Designing a minibinder against an Acinetobacter DUF5071 domain-containing protein

This site poses a problem of mixed chemistry. Aromatic and aliphatic side chains, which favor burial, lie among carboxylates, which are costly to strip of water. A binder has to accommodate both.

Target sequence: MNIEIKQQLNEHVLDIYHLIEIADLLRKNPLEFKSLIDPNGGKQWENIAMMLPYLPLEMIEENIDHLLEGFMDLNWLGSRVLYAYLPQLDIRILKPALNRVIHHAIALGDGEWVFFINSFLENESLGLANSYREEIELSQNYLVTKGIYE

Starting binder: SGKNMTPKERKAARKRVKYLKGLVKVQKEKLKKAIDKVKSMEENGEGSPEEIAAHKAKVEMKKINLAINKQQLKEAKAELA

The predicted pose of the binder on its target:
């Protein structure tokens, strides 16, 4: 793993030219990208979200489960990039990944994570609801059971 | 007040209240867990003083975010009254 890349991603929100340069390096070392996806990371989530359009689709698909962990906190500017980017993924990749991540969040008892995933899927401007009916039902049933939704 | 709201606008306002209620509830749970984490670290001598201070700073940020969302919920409920 290139510790310099991990350090840069954690210290500052980087400009787009710097992020493209890092994306080019990660193409040569795809396993380094996996190690950069840290659900407990701070500023790196914003940088990773902003870098997604410049990474190979195959790299995104291989790491989609860990990228969906970014829905645990949607208060960063990078979350809007996730909202714009994720719906463009092939439904045959995104739908099973969302199902796996919702089950994982439920198993952990992480209601906030389930809440943000449900909110993403129900966002009317994204137009996802008809295609992700099962994932919405799964997340919403949990939220009702836990008293988060009435 | 919501006296002059169209049916569509009133439906959207109810959705916002529902969303903010859910958000406040999940943020209360997250805050409690963060507070409990700091207590555990202090009681068990876990982490450096700097690490404990970082966790305490996260607790304070969560308190601020919760207060903001509670105020937004109060305002959203008032719009429907």
């Amino acid at each position: 793993m290139n510790i310099e890349i991990k350090q840069q991603l954690n210290e500052h929100v980087l400009d787009i030219y710097h992020l493209i340069e890092i994306a080019d390096l990660l193409r040569k070392n795809p396993l380094e990208f996996k190690s950069l996806i840290d659900p407990n990371g701070g500023k790196q989530w914003e940088n990773i979200a902003m870098m997604l359009p410049y990474l190979p689709l195959e790299m995104i698909e291989e790491n989609i489960d860990h990228l969906l962990e970014g829905f645990m906190d949607l208060n960063w500017l990078g979350s809007r990039v996730l909202y714009a980017y994720l719906p463009q993924l092939d439904i045959r990749i995104l739908k099973p990944a969302l199902n796996r991540v919702i089950h994982h969040a439920i198993a952990l008892g992480d209601g906030e994570w389930v809440f943000f995933i449900n909110s993403f899927l129900e966002n009317e401007s994204l137009g996802l609801a008809n295609s992700y009916r099962e994932e919405i039902e799964l997340s919403q049933n949990y939220l009702v059971t836990k008293g988060i939704y009435e | 007040s919501g006296k002059n709201m169209t049916p569509k606008e009133r439906k959207a306002a109810r959705k916002r209240v529902k969303y903010l209620k859910g958000l406040v509830k999940v943020q209360k749970e997250k805050l409690k867990k963060a507070i409990d984490k700091v207590k555990s670290m202090e009681e068990n001598g876990e982490g450096s003083p700097e690490e404990i201070a970082a966790h305490k700073a996260k607790v304070e940020m969560k308190k601020i975010n919760l207060a903001i969302n509670k105020q937004q919920l109060k305002e959203a409920k008032a719009e429907l009254a």

The starting binder meets the target through its first helix. Its Y19, L23 and V26 lie against target F115, with lysines on either side. Each mutant is compared with the baseline, the best design so far, and mutated positions always belong to the binder. All structures and effects on binding are computed judgments of a modelled interface, not measurements.

1. In what direction, if any, would K to R at position 15 with L to I at position 23 move predicted binding? Result: Downward. In the baseline, binder K15 pairs with target E124, and binder L23 rests on target F115 and F116. The mutant cannot be placed reliably, so neither conservative change can be singled out. The starting design remains the baseline.

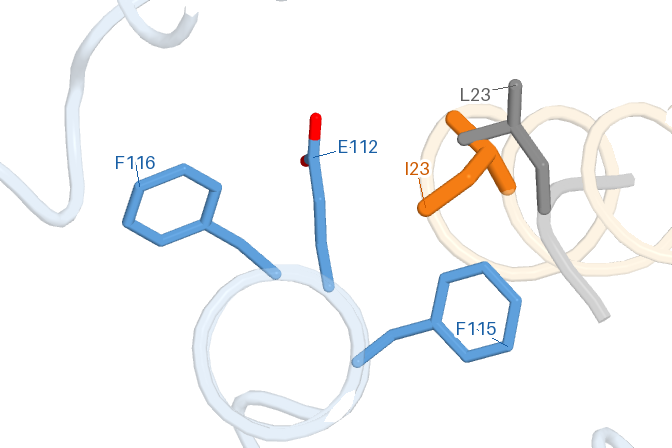
L to I at position 23 near target E112, F115 and F116, with the old side chain gray, the new one orange and target residues blue. The close-ups each come from a single predicted structure, whose polar contacts are dashed; only those that persist from model to model count as bonds in the text.

2. True or false: K to M at position 30 would boost predicted affinity. Result: True, it goes up. The first-helix lysine forms salt bridges with target D110 and E112. Methionine gives these up and lies against D110, while binder Q27 gains a hydrogen bond to E112. A long, neutral side chain may fit here without the cost of desolvating a charge. M30 is carried forward.

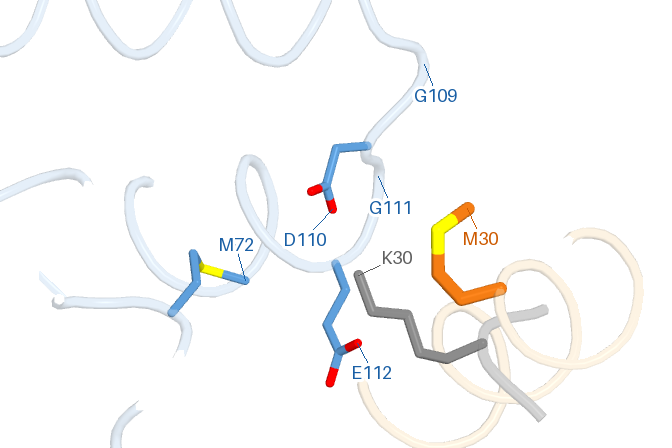
K to M at position 30, beside target D110, G111 and E112.

3. Do K to R at position 25 and Q to R at position 27 push modelled affinity up or down? Result: Up. Binder R25 keeps the lysine's salt bridge to target E150 and adds a hydrogen bond to the target's I148 backbone. Binder R27 replaces glutamine's hydrogen bond with salt bridges to target D73 and E112, and binder K62 now pairs with E112 too. Arginine's broad, positive tip plausibly suits these carboxylates, though the credit cannot be divided. Both mutations join the baseline.

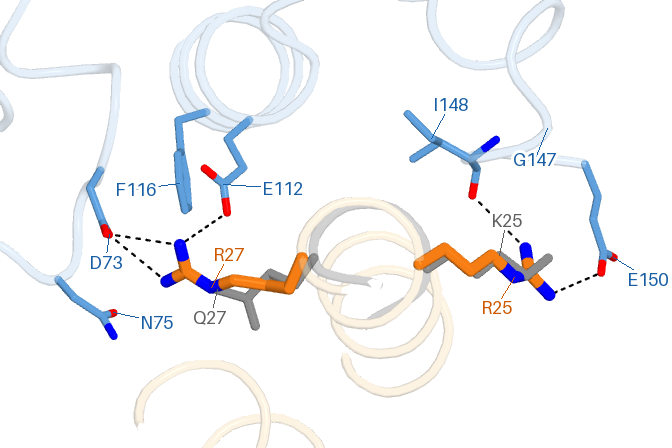
K to R at position 25 and Q to R at position 27, with target D73, E112, I148 and E150.

4. Do V to I at position 17 and A to K at position 54 leave predicted affinity intact? Result: No, it drops sharply. These positions, in the first and second helices respectively, make no lasting contact with the target before or after, so the contacts do not explain the loss. Neither mutation is kept.

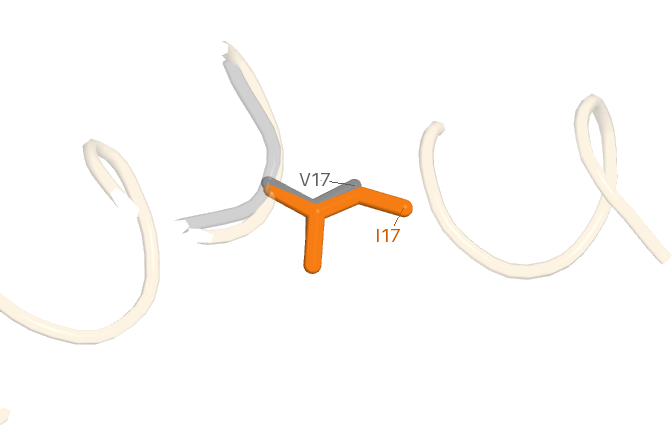
V to I at position 17, with no target residue near enough to show.

5. Which way, if any, would K to N at position 15 with L to D at position 23 move computed binding? Result: Steeply downward. Binder N15 loses the salt bridge to target E124. Binder D23 finds target R80 and still touches F116, but leaves F115, as does binder Y19. Binder R25 also loses target I148 and E150. A carboxylate probably sits poorly against aromatic rings, although position 15 may share the blame. The baseline stands.

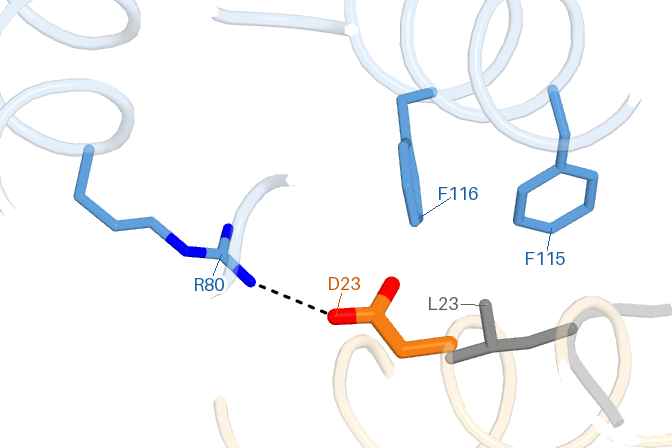
L to D at position 23, with target R80, F115 and F116.

6. True or false: G to R at position 22 with M to R at position 61 would raise predicted affinity. Result: True, it rises. The first-helix glycine only grazes target F115, I148 and Y149. Arginine lies along them and ends in a salt bridge with target E150. Position 61, in the second helix, has no stable target contact either way, making R22 the likelier contributor, though the pair is tested together. Both are carried forward.

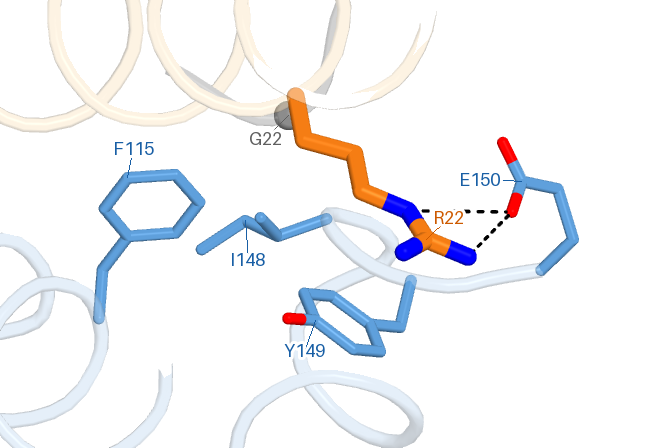
G to R at position 22, among target F115, I148, Y149 and E150.

7. In your opinion, does R to E at position 27 push expected affinity up or down? Result: Down, by a lot. The arginine bridges target D73 and E112 and leans on F116. Glutamate instead puts a negative charge near E112, where repulsion is likely, and binder N65 loses its hydrogen bonds to target D73 and N75. R27 stays.

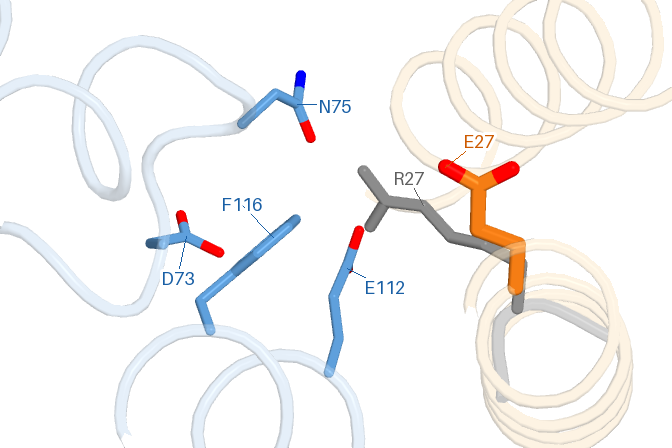
R to E at position 27, near target D73, E112 and F116.

8. Does modelled affinity stay intact with R to Y at position 27 and N to A at position 69? Result: No, it drops. Tyrosine rests against target E112 but cannot replace arginine's salt bridges, and binder N65 loses its bond to target D73. Second-helix position 69 has no persistent target contact in either form, so the missing charge is the likelier cause. Both mutations are discarded.

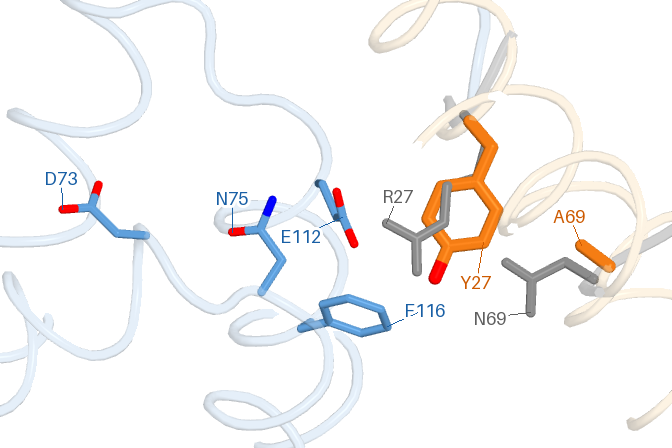
R to Y at position 27 and N to A at position 69, with target D73, N75 and E112.

9. In what direction, if any, would R to H at position 27 move predicted binding? Result: Far downward. No dependable binding arrangement emerges, leaving no new contacts to read. Histidine is shorter than arginine and mostly neutral at physiological pH, so it presumably cannot bridge target D73 and E112. The baseline is unchanged.

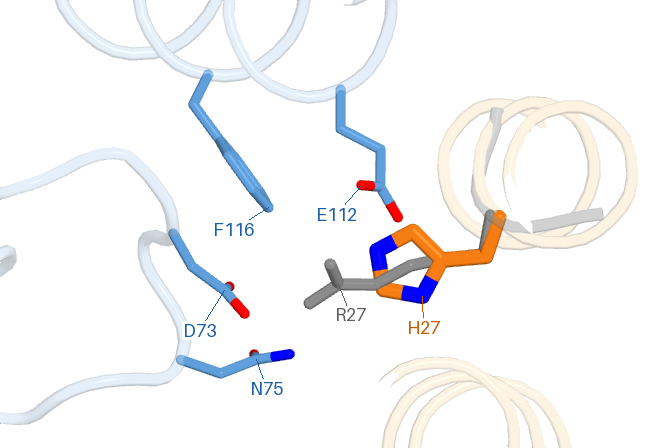
R to H at position 27, alongside target D73, E112 and F116.

10. True or false: Y to N at position 19 with R to H at position 25 would boost computed affinity. Result: False; it falls sharply. Tyrosine covers target F115 and S119, whereas asparagine just brushes F115. Histidine still touches target I148 and bonds to the G147 backbone, but lacks arginine's salt bridge to E150. Binder R22 also loses its pairing with E150, and binder E29 with target K146. Lost packing and lost charge may both matter. Neither mutation is kept.

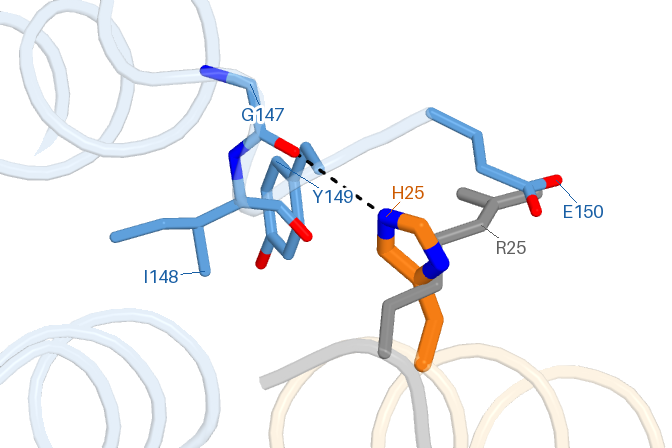
R to H at position 25, by target G147, I148 and E150.

11. Would you expect R to I at position 22 to push modelled affinity up or down? Result: Down, and steeply. Isoleucine retains packing on target F115 and Y149 but loses I148 and the E150 salt bridge. The bonds from binder E29 to target K146 and binder N65 to target N75 also vanish. Nonpolar bulk alone seems insufficient here, so R22 stays.

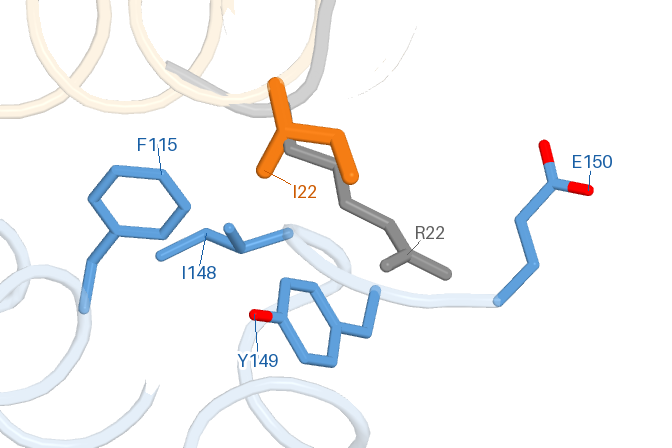
R to I at position 22, with target F115, I148, Y149 and E150.

12. Does M to T at position 30 leave predicted affinity intact? Result: No, it declines. Methionine now spans target D110, G111 and E112. The shorter threonine touches only E112, and its new hydrogen bond there apparently fails to repay the lost coverage. M30 is retained.

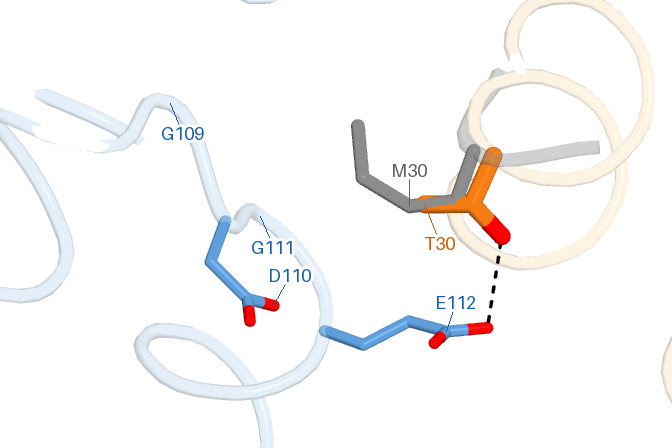
M to T at position 30, next to target D110, G111 and E112.

13. Which way, if any, would R to N at position 27 move computed binding? Result: Sharply downward. The mutant's position on the target is too uncertain to assign contacts. Asparagine can hydrogen-bond, but probably lacks the reach and charge that let arginine engage target D73 and E112. The baseline holds.

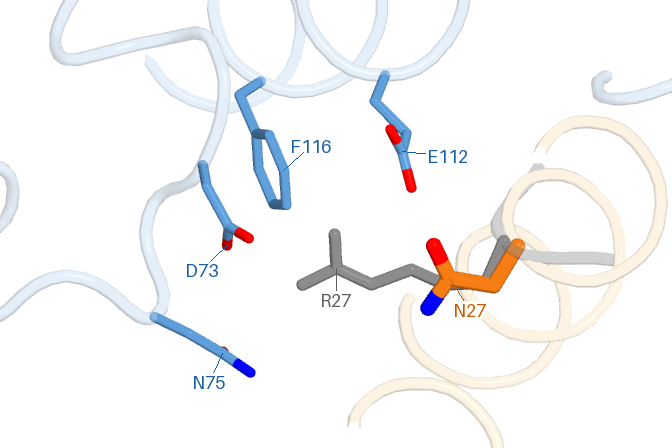
R to N at position 27, overlaid on the earlier design's pose, with target D73, E112 and F116.

14. True or false: R to I at position 22 with N to H at position 65 would improve predicted affinity. Result: False; it goes far down. The baseline has R22 paired with target E150, and second-helix N65 hydrogen-bonded to target D73 and N75. The mutant has no trustworthy placement. Isoleucine at 22 is already very unfavorable alone, so histidine's effect is unclear. Neither is adopted.

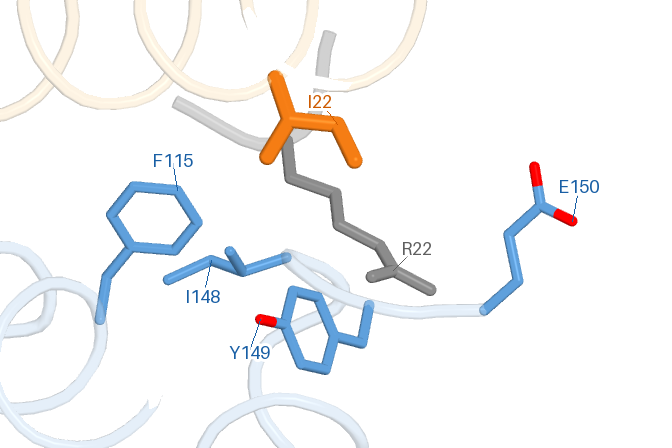
R to I at position 22, near target F115, Y149 and E150.

15. What is your view: do L to S at position 23 and K to A at position 33 push modelled affinity up or down? Result: Down, heavily. The mutations remove the leucine resting on target F115 and F116 and the lysine bonded to the target's G109 backbone. No reliable complex is predicted, and either loss could be responsible. The baseline remains.

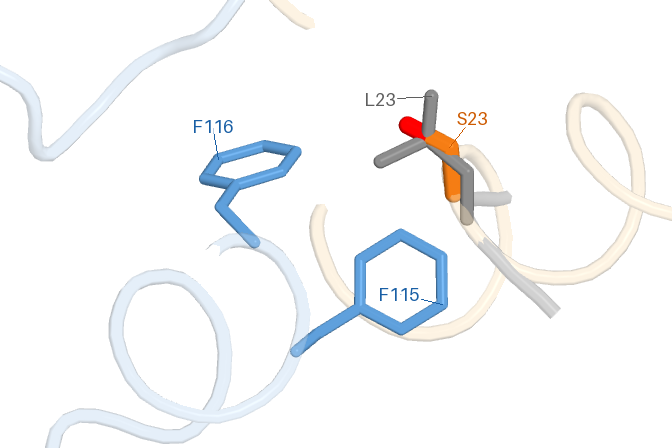
L to S at position 23, beside target F115 and F116.

16. Do K to R at position 62 and N to Q at position 65 leave computed affinity intact? Result: No, it falls a long way. Position 62 switches its salt bridge from target E112 to D73, while glutamine merely skims target D73, L74 and N75 without asparagine's hydrogen bonds. The binder shifts, its R27 loses E112, and its E29 approaches that like charge. The longer side chains may upset a close-fitting polar network. Both are rejected.

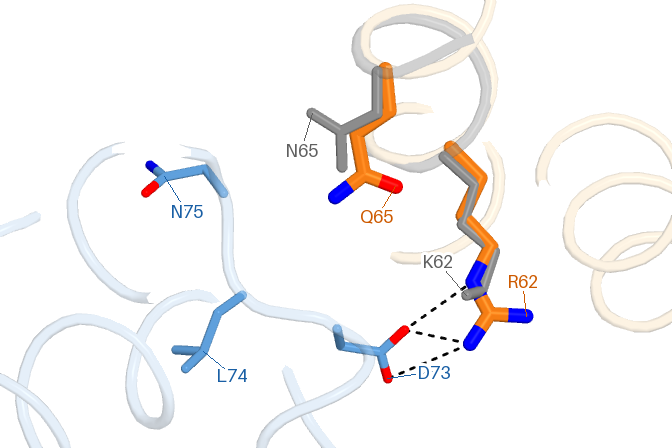
K to R at position 62 and N to Q at position 65, with the old binder overlaid on the new pose and target D73, L74 and N75 shown.

The best design overall is mutant 6, carrying R22, R25, R27, M30 and R61. Its modelled interface is confident, and it is predicted to bind far better than the starting design.

Final binder: SGKNMTPKERKAARKRVKYLKRLVRVRKEMLKKAIDKVKSMEENGEGSPEEIAAHKAKVERKKINLAINKQQLKEAKAELA

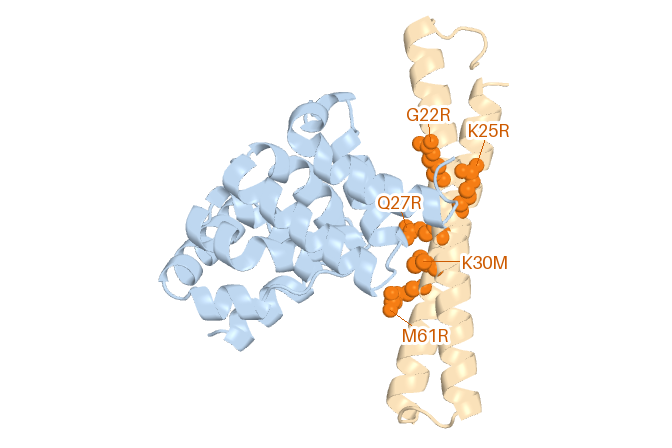
The final complex, with the target pale blue, the binder pale orange and side chains that differ from the start as orange spheres.

For this target, the predictions favor a helix that lays nonpolar side chains over F115, F116 and I148 and offers long, positive ones to the surrounding acids. The best-supported binder choices are arginine at 27, bridging target D73 and E112; arginine at 22, combining packing with a salt bridge to target E150; and long, neutral methionine at 30, which fares better than lysine or threonine.

Binder Y19, L23 and V26 supply the central packing, while K15, R25, E29 and K62 pair with target E124, E150, K146 and E112 respectively. Binder K33 and N65 add hydrogen bonds. These assignments are less certain, since none of these residues is mutated alone.

The predictions argue against acidic or neutral replacements for binder R27, isoleucine at 22 and, more tentatively, small polar residues at 19 or 23 and longer side chains at 62 and 65. They also caution against assuming that a conservative change, or one away from the interface, is harmless.